The binder covers a mostly helical surface of bacterial adenine phosphoribosyltransferase, where small alanines and larger hydrophobic side chains lie among charged residues and histidines. Every structure and outcome here is a computer prediction, and none comes from an experiment.

Target sequence: MAKHHPSLKDRINDSIRTIKDFPKKGIDFKDITTFLQNGVLFSKYIDFLAARYAHFHLDYVLGIESRGFIFASALAYKLQCGFVPIRKKGKLPGKTIEQSYALEYGSDIVEIHVDAFHGAKDAKVVILDDLLATGGTAAAALKLVNALQGKCIECSFLMNLSEFDSLESKQEFLKVAKVFSLLEC

Starting binder: DEDDPDDDLPALAVRIFMKLRDFLRKNEKKVEAGKLSKKQRKKARAIARRYYRVYRLAKKRVMQ

Here is the predicted structure of the unmutated complex.
């Protein structure tokens, strides 16, 4: 007799809690902490990403500060390749290049080490974060990779927030990036 | 509850691919020179085909 087995995607989605009105009214915050605490689901997500990216022979996995670090370091370990952080301005020591992106009010800046790829041309990379919303941070990260003459195979996210699909910033990002997301929210 | 055997297919795909990667690294000079034997090339292609077959099944099971 066949049993009902929700997919890994569905079980991961069910493990993520939503906190209403955080950090401000009208926002439904997706809190991945409960997913991360589930070692079985977390491990299986990383294994899935590793299976997806194995045949690209990646040189680096890039993680966007700070939740992207969690997924990117675990994936880099599984693939036995390097991890490279992308951080807010002022957080990386040493020589960096930077890229700004727009916010609702003002802008923000992310940086990567100038020597992140050890001077290699055409380093193959994937950019990881937990959430794709407006696309601003991810587009900035992609521009940093391109400035270092890297080849971004894909930008990979745990969750995509489709409510932002009409934003110009997201539409522009999707024109220049190949994107994967496990969950559509 | 979280322990579905099909959930392990991604890990299997990675293990299969890592065997291919280790083989190619061990024979790196021959690979770069195009001097793998016919038997070695056939073995490498067979491992690669198995990886892709397992990964495609894994993707189907994970995403459905």

The binder has an N-terminal loop and two helices. Each variant is built on and compared with the incumbent, the best design so far, initially this starting sequence.

Problem. How does the binder fare with D8N in helix 1 and Y51E and Y55R in helix 2?

Solution. It is a far poorer predicted binder, with no reliable placement. Binder D8 only grazes target K44, but Y51 hydrogen-bonds to target H55 and the A51 backbone, and Y55 rests against target A51 and R52. Replacing both rings with charges probably removes useful packing, and the new arginine may repel target R52.

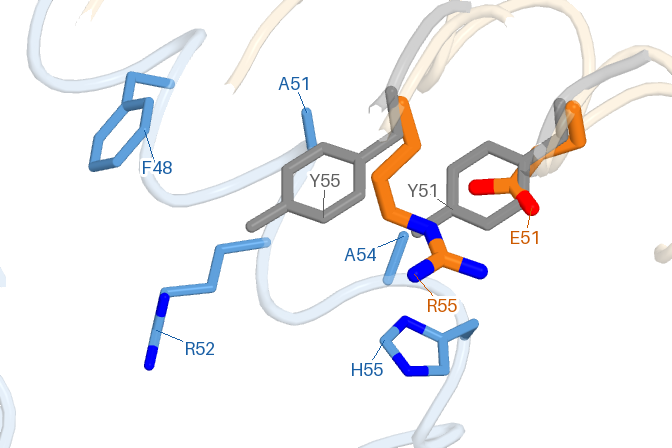
Binder edits Y55R and Y51E near target A51, R52, A54 and H55, with old side chains gray, new ones orange and target residues blue. Throughout, dashed lines are the polar contacts of just the one model drawn; the text counts only contacts that most of the models share.

Problem. What follows from A11L and R21E in helix 1, with M63E in helix 2?

Solution. The modelled interaction gets much weaker, and the pose is uncertain. Binder A11 sits against target D47, where leucine may crowd. R21 hydrogen-bonds to the target L79 backbone, presumably at a carbonyl, which glutamate cannot donate to. M63 only skims the target around F48.

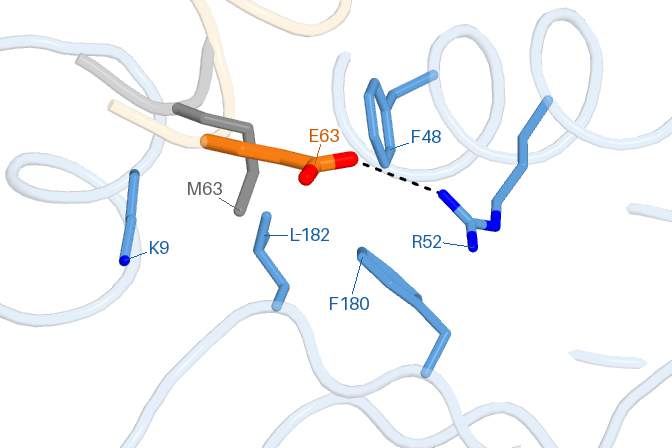
M63E near target K9, F48, R52, F180 and L182.

Problem. How do D3T in the loop and Y55Q and V62F in helix 2 compare?

Solution. The modelled interaction is about unchanged, so the incumbent stays. Binder F62 extends valine's contacts with target L8, K9 and F48 to I12, K44, Y45 and L182. Q55 trades ring packing for hydrogen bonds to target H55 and the A51 backbone. T3 makes no lasting contact, and binder E2 loses its hydrogen bonds. Gains and losses may cancel.

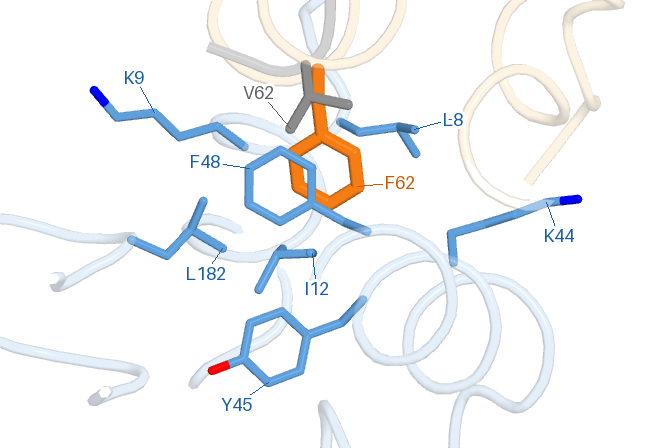
V62F with target L8, I12, Y45, F48 and L182.

Problem. What do A13S and A33K, both in helix 1, do?

Solution. This variant is a better predicted binder and becomes the incumbent, carrying both edits forward. Their own contacts do not explain it: binder position 13 still just brushes target A51, and 33 stays off the interface. Elsewhere, binder Y55 now meets target H55, and M63 settles against target F48 and A51, suggesting a shift in how helix 2 sits.

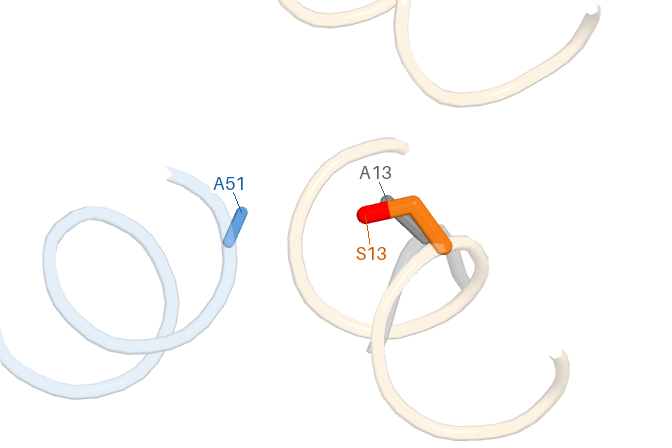
A13S beside target A51.

Problem. What happens with D3Y in the loop, F17H in helix 1 and Y55W in helix 2?

Solution. The modelled interaction becomes much weaker. Binder position 3 loses the salt bridge it makes to target K44 in the incumbent. F17 spans target A54, H55 and H57, whereas the smaller, more polar H17 keeps only A54, adding a backbone hydrogen bond. W55 moves from target H55 to F48, A51 and R52, perhaps displacing binder M63, which loses the latter two.

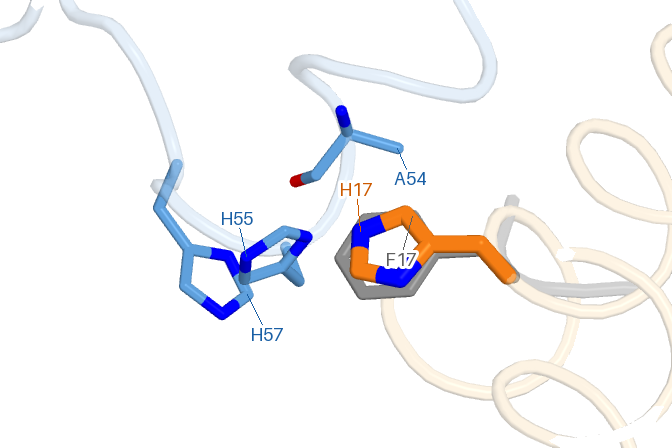
F17H near target A54, H55 and H57.

Problem. Do D8E and F17Y in helix 1, with Y51R in helix 2, help or hurt?

Solution. They give a far poorer predicted binder that cannot be placed with confidence. D8E keeps its charge near target K44. The other edits add a hydroxyl to the ring beside target A54, H55 and H57, and remove the tyrosine bonded to target H55. Either could disturb this patch.

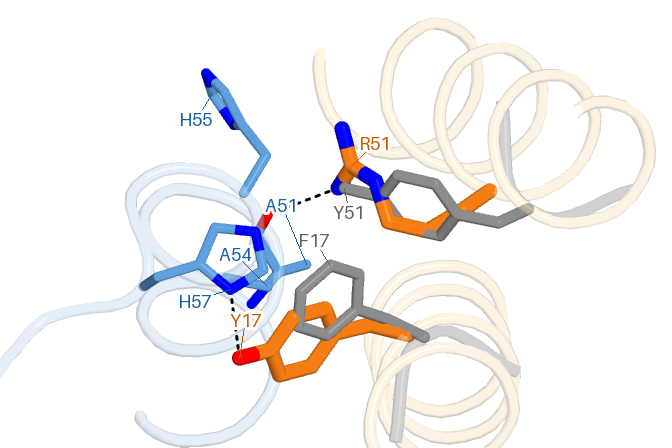
F17Y and Y51R near target A51, A54, H55 and H57.

Problem. What is the effect of pairing F17H with Y51L?

Solution. Again the modelled interaction is much weaker, without a dependable pose. Both original binder rings touch target H55. Histidine offers less nonpolar surface than phenylalanine, and leucine lacks tyrosine's flat face and hydroxyl, so the pair probably covers that residue less well.

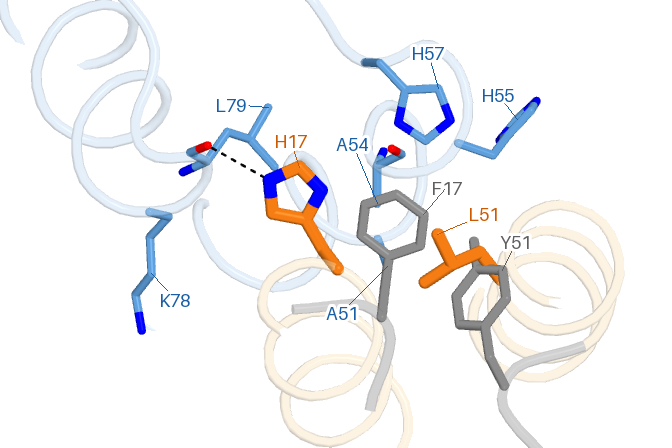
F17H and Y51L near target A54, H55, H57 and L79.

Problem. How does a variant with D8Q, F17W and V62W behave?

Solution. It is a much poorer predicted binder. Binder W17 retains target A54, H55 and H57 and adds a hydrogen bond to the A54 backbone. W62 reaches beyond target L8 to I12, K44, F48 and L182. However, binder Q8 has no steady partner, and M63 leaves target A51 and R52. The contacts hardly explain so large a drop, though the bulky rings may strain the fit.

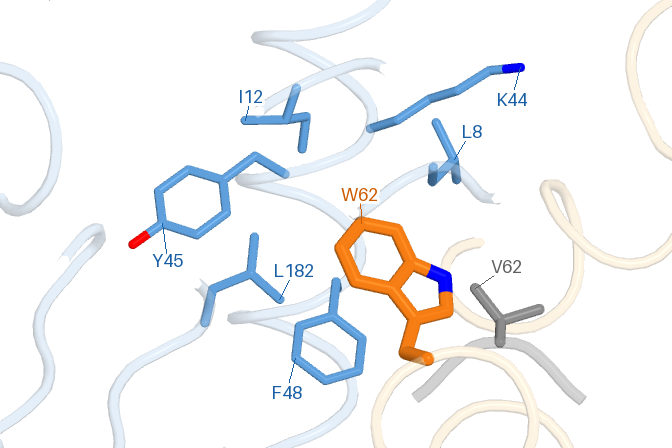
V62W with target L8, I12, K44, F48 and L182.

Problem. What comes of the loop edits D1E and D3N together with F17T?

Solution. The modelled interaction weakens sharply, leaving the pose in doubt. Binder D1 has no regular contact to lose, but N3 lacks the charge that pairs with target K44. Threonine is probably too short to span target A54, H55 and H57, and it suits a helix less well.

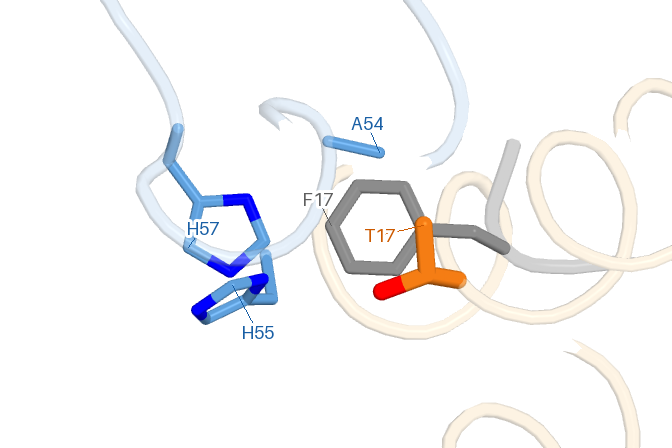
F17T near target A54, H55 and H57.

Problem. Where do R21Y in helix 1 and Y55F in helix 2 leave the design?

Solution. They make it a far poorer predicted binder, with no trustworthy pose. In the incumbent, binder R21 hydrogen-bonds to target Q80 and the L79 backbone, an arrangement a rigid tyrosine is unlikely to copy. Y55F removes only a hydroxyl from the ring against target H55, so R21Y is the likelier cause, though it is not tested alone.

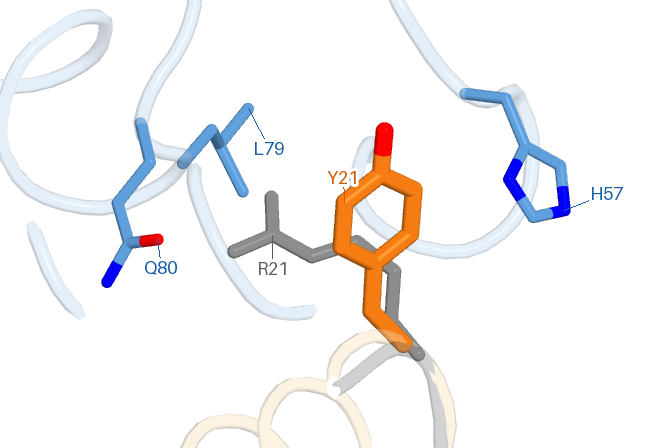
R21Y near target H57, L79 and Q80, with the variant laid onto the earlier design's pose.

Problem. How do D3S and F17M fare?

Solution. The modelled interaction gets weaker. Binder M17 still reaches target A54, H55 and H57, suggesting that a long nonpolar chain can partly stand in for the ring. Binder positions 3 and 7 lose their salt bridges to target K44, although D8 gains one. Binder Y55 also leaves target H55, and M63 leaves target F48.

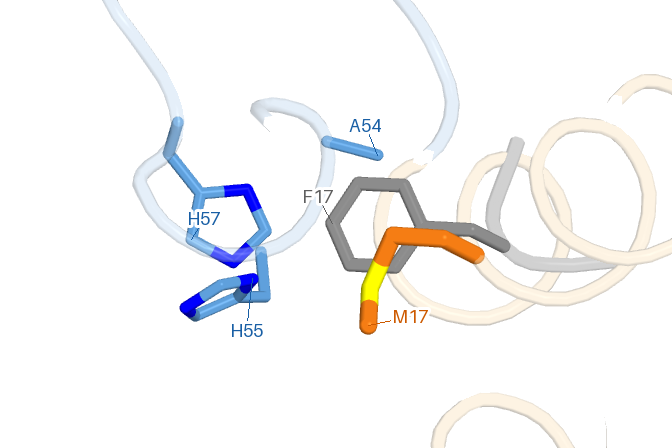
F17M against target A54, H55 and H57.

Problem. What results from combining F17D, Y51E and Y55K?

Solution. The result is a far poorer predicted binder whose position is unresolved. These edits replace the binder's rings around target H55 with charged groups. Shielding charges from water is costly without well-placed partners, and the aromatic packing is presumably lost too.

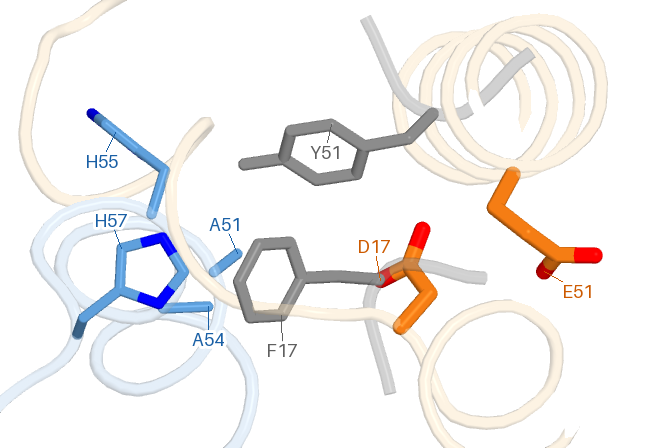
F17D and Y51E near target A51, A54, H55 and H57, with the variant laid onto the earlier design's pose.

Problem. What do Y51M and V62I, both in helix 2, change?

Solution. The variant is a poorer predicted binder. Binder M51 touches target A54 and H55 but lacks tyrosine's hydrogen bond, while I62 adds target F48 to its contact with L8. Meanwhile binder F17 slips off target H55 and H57, and A11 off target D47. Those indirect losses may outweigh the added packing.

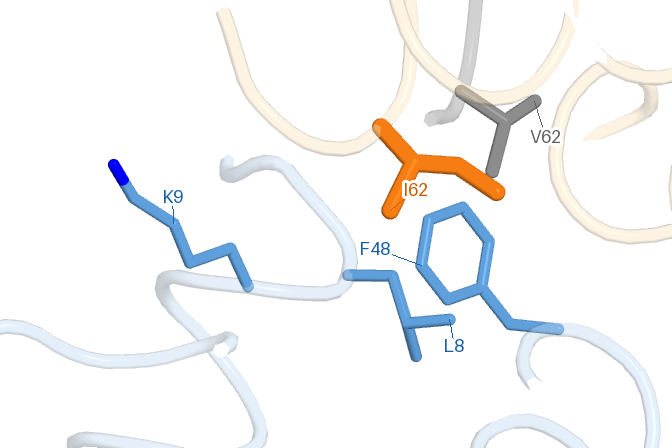
V62I near target L8, K9 and F48.

Problem. How does the binder respond to V14W, R21W and Y51H?

Solution. Its modelled interaction gets far weaker, and no pose is convincing. Binder V14 fits against target A50 and A51, where tryptophan may be too large. W21 probably cannot reproduce arginine's bonds to target L79 and Q80, and H51 shortens the side chain that reaches target H55.

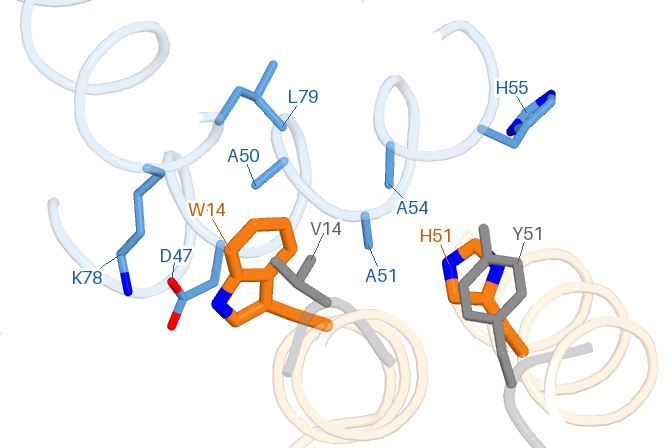
V14W and Y51H near target A50, A51, A54 and H55.

Problem. What about D4V in the loop, with E28R and E32A in helix 1?

Solution. The modelled interaction gets stronger, and all three edits pass into the new incumbent. None of the new side chains steadily touches the target; the old D4 merely grazed target R11. Binder D8 takes over from D3 in pairing with target K44, P10 meets target D47, and Y51 loses target H55. Removing acidic residues may alter the binder's charge balance favorably, but the contacts offer no clear explanation.

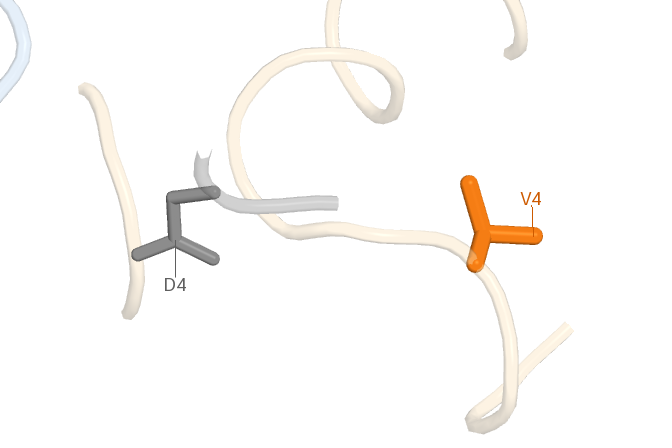
D4V, with the old binder laid onto the new pose and no target residue close enough to draw.

Problem. What is the outcome of S13Y in helix 1 and M63D in helix 2?

Solution. This is a much poorer predicted binder. Binder Y13 makes fuller contact with target A51, but D63 loses methionine's hold on target F48, A51 and R52. A short, charged side chain seems ill suited to that largely nonpolar patch, even with an arginine nearby. Binder Y55 also loses target H55, so the tyrosine added at 13 may be disturbing the fit as well.

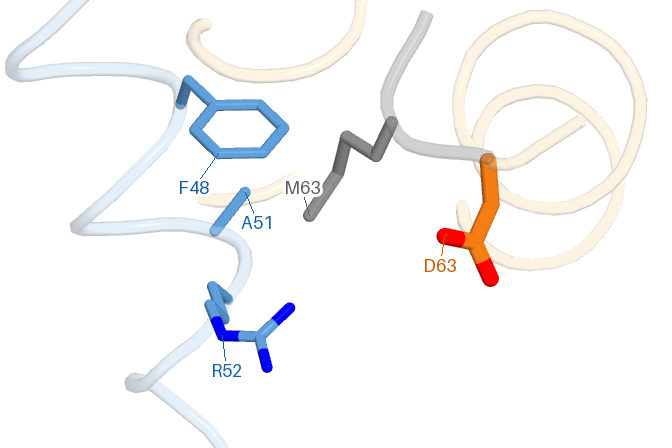
M63D near target F48, A51 and R52.

Problem. How do A11V and R21D in helix 1 turn out?

Solution. The modelled interaction is far weaker, with no settled pose. Branched valine may crowd target D47 where binder A11 fits. Aspartate lacks both the reach and the hydrogen-bond donors that binder R21 offers target L79 and Q80.

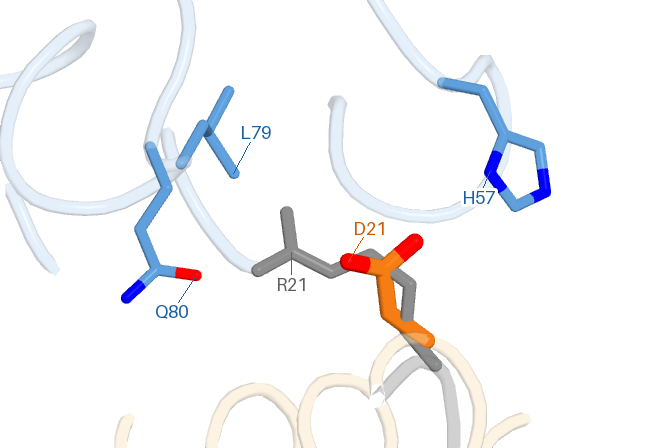
R21D near target H57, L79 and Q80.

The best design carries D4V, A13S, E28R, E32A and A33K. It is a far better predicted binder than the start, with a confidently modelled interface, although none of these edits makes a substantial contact itself.

Final binder: DEDVPDDDLPALSVRIFMKLRDFLRKNRKKVAKGKLSKKQRKKARAIARRYYRVYRLAKKRVMQ

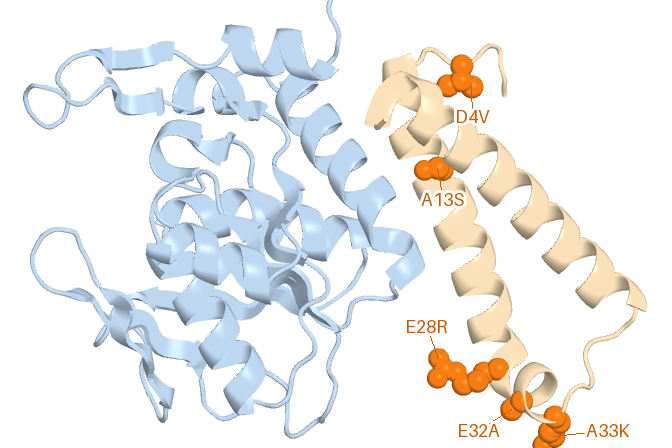
The final complex, with the target pale blue, the binder pale orange and side chains that differ from the start shown as orange spheres.

Because edits always come in groups, the preferences at single positions are inferences. Along helix 1, the predictions favor acidic D7 and D8 facing target R11 and K44, compact P10 and A11 against target D47, and V14 over target A50 and A51. They favor phenylalanine at binder position 17 across target A54, H55 and H57, and a long hydrogen-bond donor, R21, at target L79 and Q80, with nonpolar M18 alongside.

On helix 2, they favor Y55 against target H55, though a glutamine variant holds level, and flexible, nonpolar M63 across target F48, A51 and R52. Binder Y51 is worth keeping despite its faded contacts, since every variant replacing it is a poorer predicted binder, as is every variant replacing F17 or R21. The predictions argue against acids at binder positions 21 and 63, charges in place of the rings around target H55, and extra bulk at binder positions 11 and 14. Larger side chains at binder position 62 touch more of the target but bring no predicted gain in the combinations tried.